Side-chain swaps in a minibinder against a Mut7-C RNAse domain-containing protein

The target is a Mut7-C RNAse domain-containing protein from Flavobacteriaceae.

Target sequence: MASATLNRRLRKFSESLFSKYKRSNKLPSTIIGVEHHEIQAVDHSGKYPKDLCTKLETELLKIAPLGEKGIDNYVGCCCEVRASNQLILLRLSIPISDLKFTRAIRPRTGQTIKRCQNCKQVFG

Starting binder, the first baseline: VFFFVNNKIDYLEVIMDELKKQIRELKLQIRTYKSFIKGLKNDATDPDDRKYLKLLIKLLKESKKKFKRVKKAYKKVKKKL

Every structure and effect described here is a computed prediction, not a measurement.

1. D48→P/D49→E is predicted to impair binding. In the binder's second helix, D48 forms a salt bridge with target R8, whereas proline only grazes R8 and R9. The longer E49 keeps the bridges that D49 makes to target R9 and K12 and also reaches R8. That apparently fails to make up for the proline, though the swaps are not tested separately.

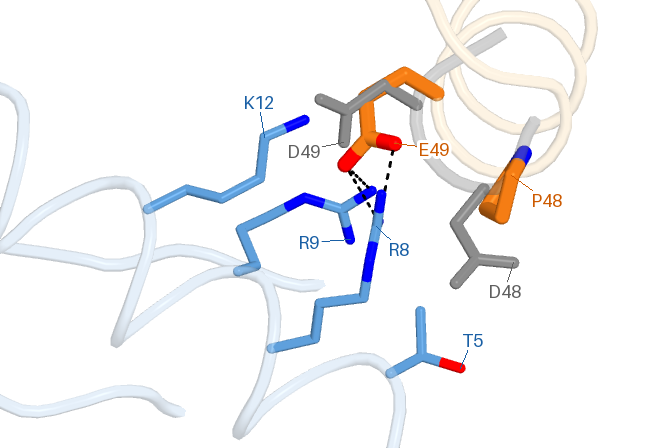
D48→P/D49→E beside target T5, R8, R9 and K12, with old side chains in gray, new ones in orange and target residues in blue. In every panel, a dashed line is a polar contact in that particular model; only those that persist from model to model count as bonds in the text.

2. R31→S/F36→R is expected to be a much weaker binder. Both positions lie in the first helix. Serine loses the salt bridge from R31 to target D51. Arginine at 36 hydrogen-bonds to the backbone of target Q40 but gives up the phenyl ring's packing against A41, Q86 and L90. A charge pair and a largely nonpolar contact disappear together, and either could matter.

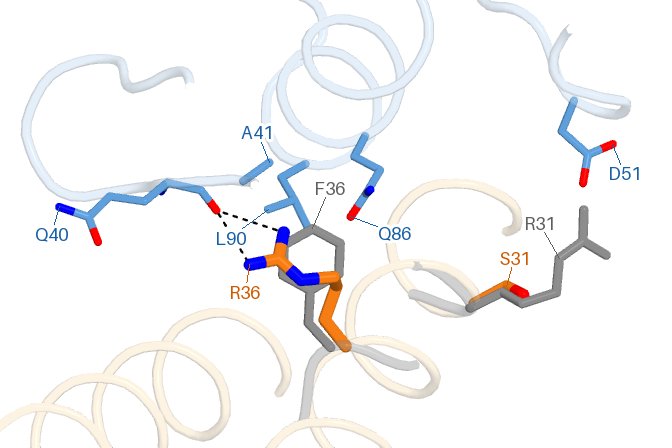
R31→S/F36→R with target Q40, A41, D51, Q86 and L90.

3. Y33→F/Y52→E is far less likely to bind, by the model. No reliable complex emerges, so only the old contacts offer clues. Y33 rests on target L90 and hydrogen-bonds to its backbone. Y52, in the second helix, lies against target R9, I39 and Q40 and bonds to the Q40 backbone. Replacing that broad ring with a small acid is the more drastic change and the likelier cause.

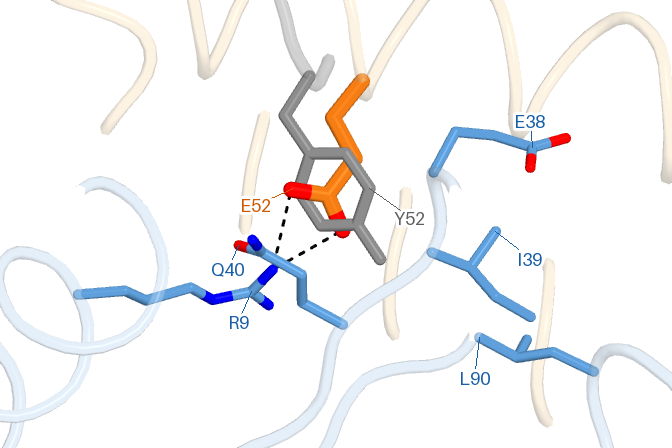
Y52→E near target R9, E38, I39, Q40 and L90.

4. With D49→N/L55→V, predicted binding is improved. Neutral N49 trades salt bridges with target R9 and K12 for a hydrogen bond to R9, while binder D48 gains a bridge to K12 and D46 packs against it. Valine, like leucine, touches target E38. Neighboring acids may serve this basic patch well enough without D49, but neither swap can be credited alone. Both enter the baseline.

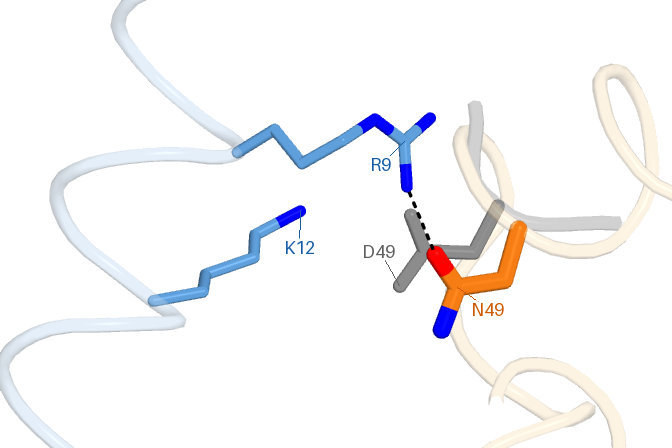
D49→N beside target R9 and K12.

5. Y52→M/E62→K is expected to hurt. Methionine touches only target Q40, losing tyrosine's contacts with R9 and I39 and its backbone hydrogen bond. Binder L56 now meets target L90, but the new K12 contacts vanish, as does the packing of binder Q29 on L90. Position 62 has no stable target contact in either form, which points to the missing tyrosine.

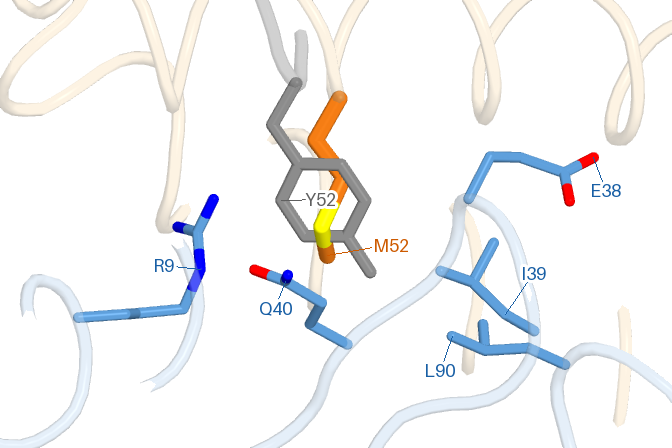
Y52→M among target R9, E38, I39, Q40 and L90.

6. E25→D/Y52→M is predicted to impair binding severely. E25, in the first helix, leans on target L92, while the shorter aspartate merely brushes T54 and L92. M52 again holds only target Q40, and the contacts around K12 rearrange. The drop exceeds that of mutant 5, although these contacts do not establish why.

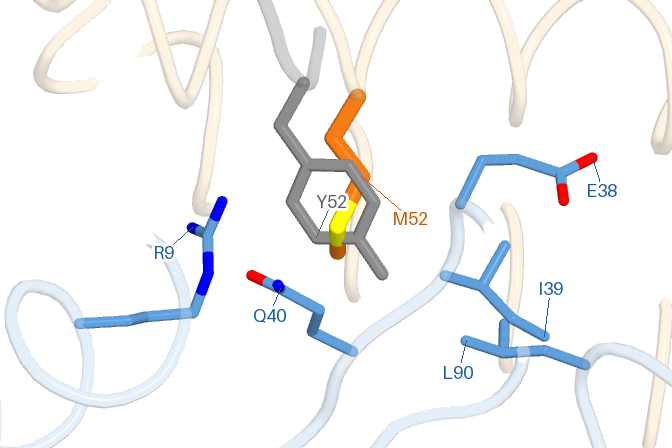
Y52→M with target R9, E38, I39, Q40 and L90.

7. For L28→N/Y52→M, predicted binding is sharply reduced. L28, in the first helix, packs against target D51 and L89, and polar asparagine holds neither. Nearby, binder E25 lets go of target L92 and Q29 of L90. Methionine reaches target I39 and Q40 but still lacks the hydrogen bond. The leucine plausibly helps seat its neighbors as well as itself.

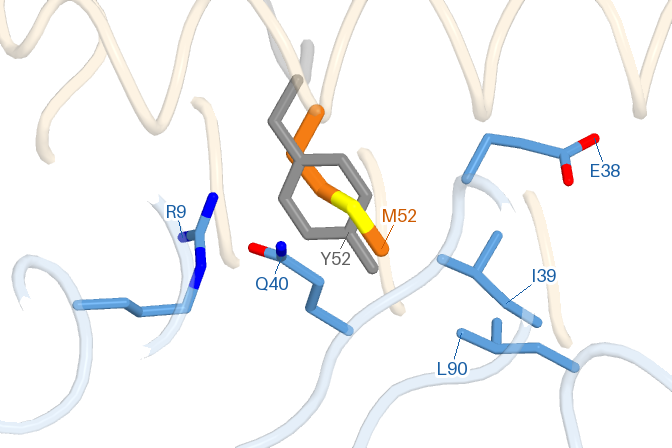
Y52→M alongside target R9, E38, I39, Q40 and L90.

8. F36→M/V55→S is less likely to bind, by the model. Methionine keeps target A41 and L90 but misses Q86, serine drops the contact with E38, and binder D48 loses its bridge to target K12. Both swaps reduce packing, so the cost cannot be assigned to one.

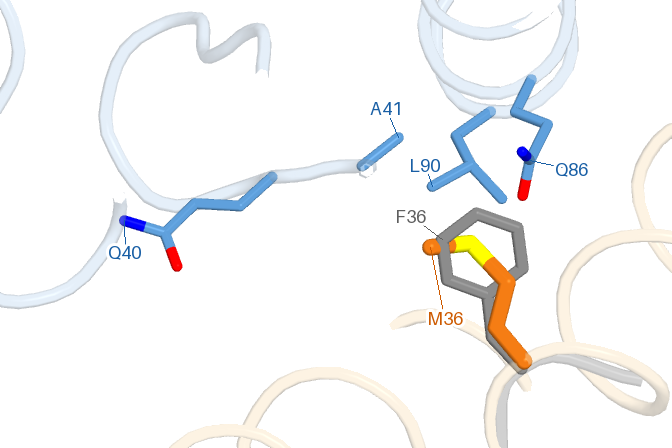
F36→M facing target Q40, A41, Q86 and L90.

9. Q29→M/L40→K is expected to hurt badly. The amide of Q29 hydrogen-bonds to the backbone of target L90, which methionine cannot replicate, and M29 settles on L92 instead. Further along the first helix, L40 only skims target R9, and lysine puts a positive charge beside that arginine. Binder L28 and R31 also lose target D51. The missing bond and charge repulsion are both plausible causes.

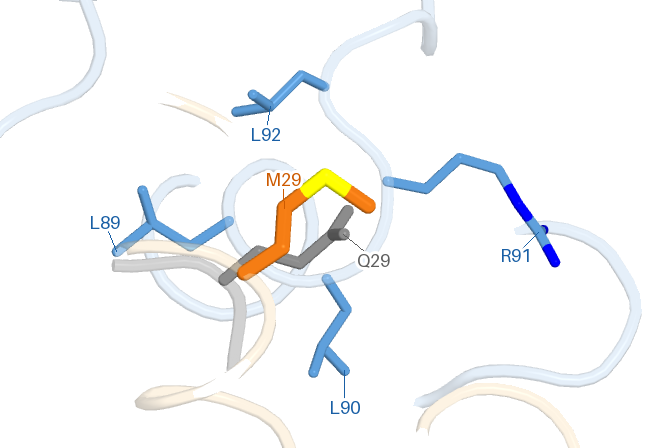
Q29→M near target L89, L90, R91 and L92.

10. Y33→F/L40→V leaves predicted binding essentially unchanged. Phenylalanine still packs on target L90 without the hydroxyl's hydrogen bond, and valine makes no lasting contact. The bridge from binder R31 to target D51 also lapses, so it is not always essential. Tolerance of F33 here strengthens the case against Y52→E in mutant 3.

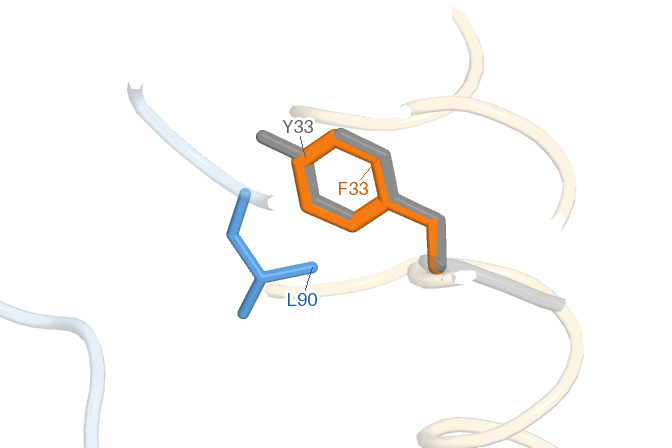
Y33→F beside target L90.

11. Q29→Y/R31→E is expected to be a far weaker binder. Tyrosine spreads over target L90, R91 and L92, bonding to the backbone of L92 rather than L90. Glutamate replaces an attraction to target D51 with a like charge and makes no stable contact. Binder L28 loses target D51, and F36 loses A41. Broader contact at one position does not guarantee a better interface.

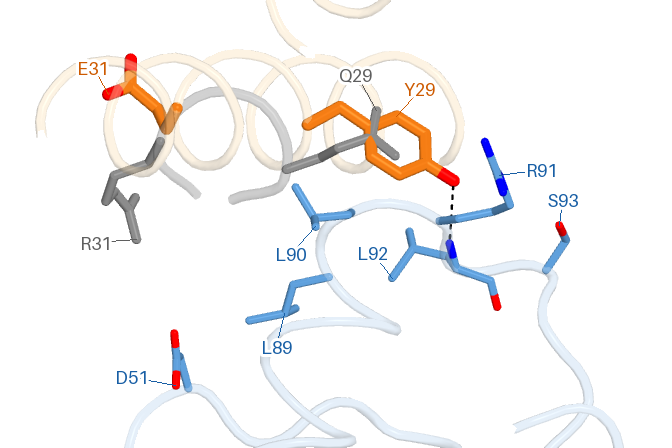
Q29→Y/R31→E with target D51, L89, L90, R91, L92 and S93.

12. Q29→V/F36→I is predicted to impair binding. Valine touches target L92 but has no polar group for the L90 backbone. Isoleucine retains target L90 while losing A41 and Q86. The swaps are confounded, but this is another unfavorable mutant lacking the Q29 hydrogen bond.

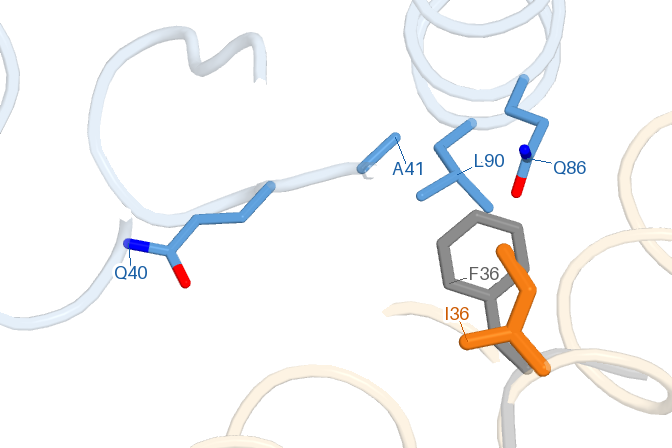
F36→I facing target Q40, A41, Q86 and L90.

13. Y33→L/K76→R is more likely to bind, by the model. Leucine keeps the nonpolar contact with target L90 and forgoes the hydrogen bond. Binder E25 now bonds to both the side chain and backbone of target T54, and Q29 packs on L89, although D46 packing and the D48 bridge at target K12 are lost. Position 76 has no stable target contact, so a smaller residue at 33 may be letting the first helix settle differently. Both swaps join the baseline.

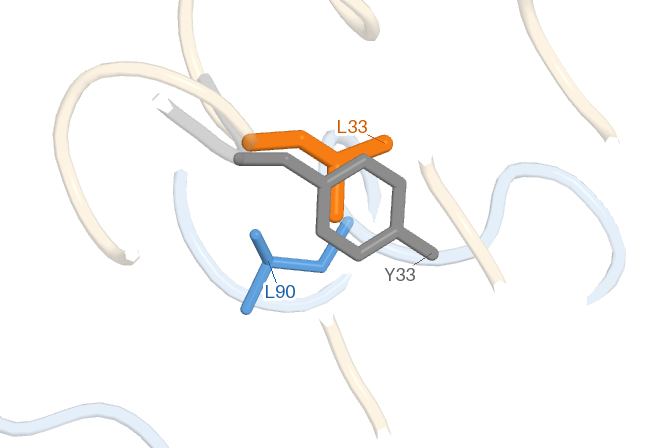
Y33→L beside target L90.

14. With E25→T/L33→W, predicted binding is greatly reduced. The model finds no dependable arrangement for the pair. Short, neutral threonine may be unable to reproduce the bonds from E25 to target T54, and tryptophan may crowd target L90, but both explanations are conjecture.

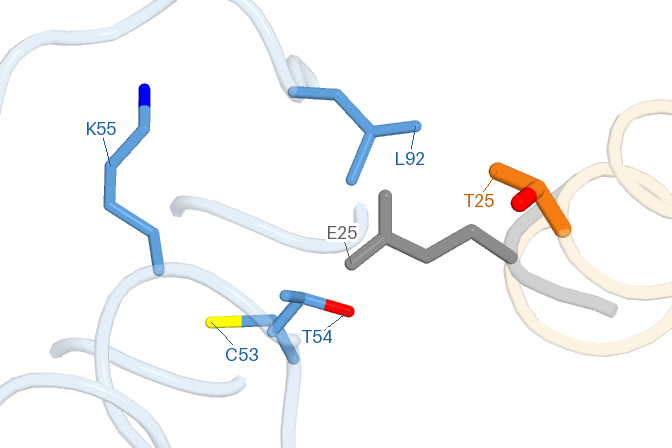
E25→T near target C53, T54, K55 and L92.

15. L33→Y/F36→W is expected to hurt greatly. Again the complex cannot be placed with confidence. Both original side chains pack on target L90, and both replacements are larger. Since earlier baselines accommodate Y33, the tryptophan, alone or crowded by the tyrosine, is the likelier problem.

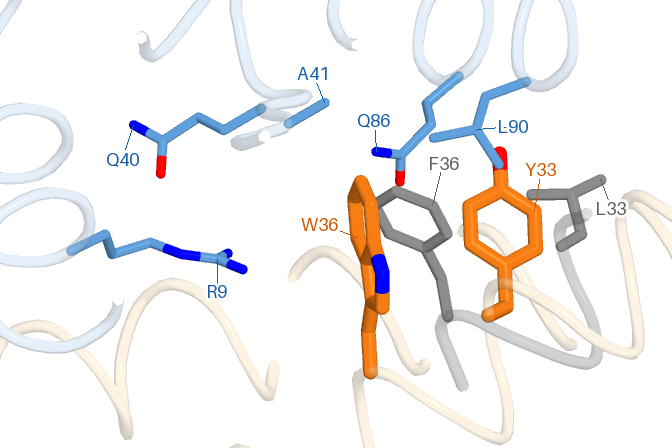
L33→Y/F36→W with target R9, Q40, A41, Q86 and L90.

16. E25→D/F36→V is about as likely to bind as the baseline, by the model. Aspartate preserves the hydrogen bonds to target T54 and packs on T54 and L92, and binder L26 also reaches L92. Valine keeps only target L90. Losing A41 and Q86 is thus affordable in this setting, which cautions against blaming position 36 for mutants 8 and 12. The baseline stays.

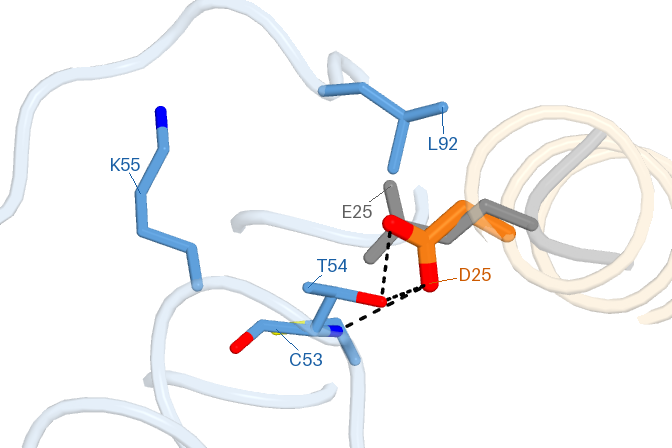
E25→D beside target C53, T54, K55 and L92.

17. R50→K/V55→L is predicted to make little difference to binding. Neither basic residue at 50 holds a target contact. Leucine at 55 touches target I39 as well as E38, with no evident benefit. Either aliphatic residue seems to fit, hinting that D49→N matters more in mutant 4. Neither swap is kept.

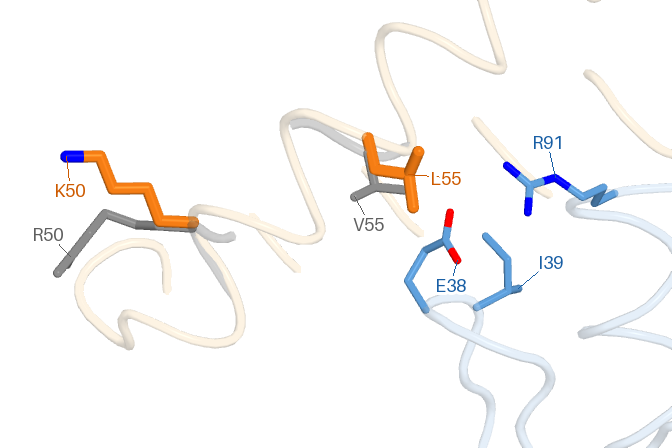
R50→K/V55→L with target E38, I39 and R91.

18. Q29→D/L56→I is much less likely to bind, by the model, and yields no trustworthy complex. In the baseline, Q29 packs on target L89 and L92 and bonds to the L90 backbone, while L56 only grazes I39. Aspartate is shorter, lacks the amide hydrogen-bond donor and would put a charge among leucines, making it the stronger suspect.

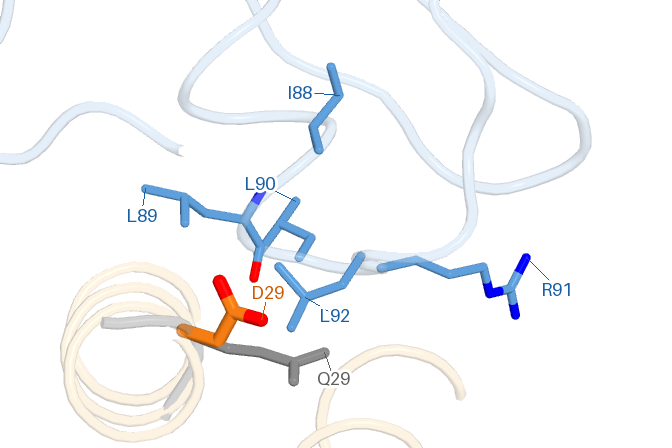
Q29→D laid onto the baseline's pose, near target I88, L89, L90, R91 and L92.

19. For E25→D/R31→K, predicted binding is about the same. Aspartate again bonds to target T54 and packs on T54 and L92, with binder L26 joining at L92. Lysine maintains the salt bridge to target D51. Both swaps conserve charge and the main contacts, and neither is carried forward.

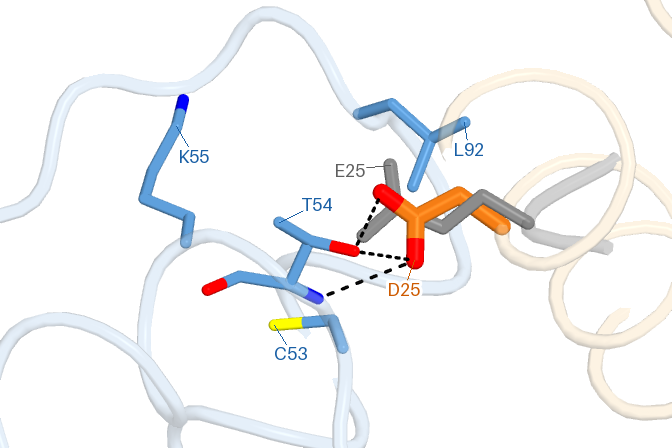
E25→D with target C53, T54, K55 and L92.

The best design overall is mutant 13, which carries Y33→L/D49→N/L55→V/K76→R relative to the start. It is expected to be a stronger binder than the starting design, and its interface is predicted with confidence.

Its sequence is: VFFFVNNKIDYLEVIMDELKKQIRELKLQIRTLKSFIKGLKNDATDPDNRKYLKVLIKLLKESKKKFKRVKKAYKRVKKKL

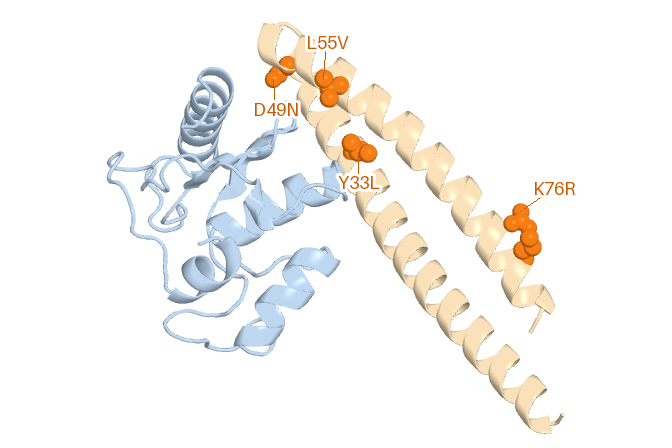
The whole final complex, with the target pale blue, the binder pale orange and side chains that differ from the start as orange spheres.

The predictions favor a first helix that fits closely against target L89, L90 and L92. On the binder, that means leucine at 28, threonine at 32, and glutamine at 29 for its bond to the L90 backbone. Leucine does best at 33, where the hydroxyl of tyrosine appears dispensable. Phenylalanine suits 36, though valine is tolerated alongside D25. Around this patch, the model favors either acid at 25 for target T54 and either arginine or lysine at 31 for target D51.

On the second helix, the predictions favor tyrosine at 52 against target R9, I39 and Q40, and valine or leucine at 55 against E38. The target's basic R8, R9 and K12 are met by binder D43 and D46 in the loop, D48 in the helix and a neutral N49.

The changes to avoid, by the model, are replacing Q29 or Y52, asparagine at 28, serine or glutamate at 31, lysine at 40, proline at 48, arginine at 36 and tryptophan at 33 or 36. Each appears only in paired swaps, so the recurring patterns at 29 and 52 are the firmest guidance.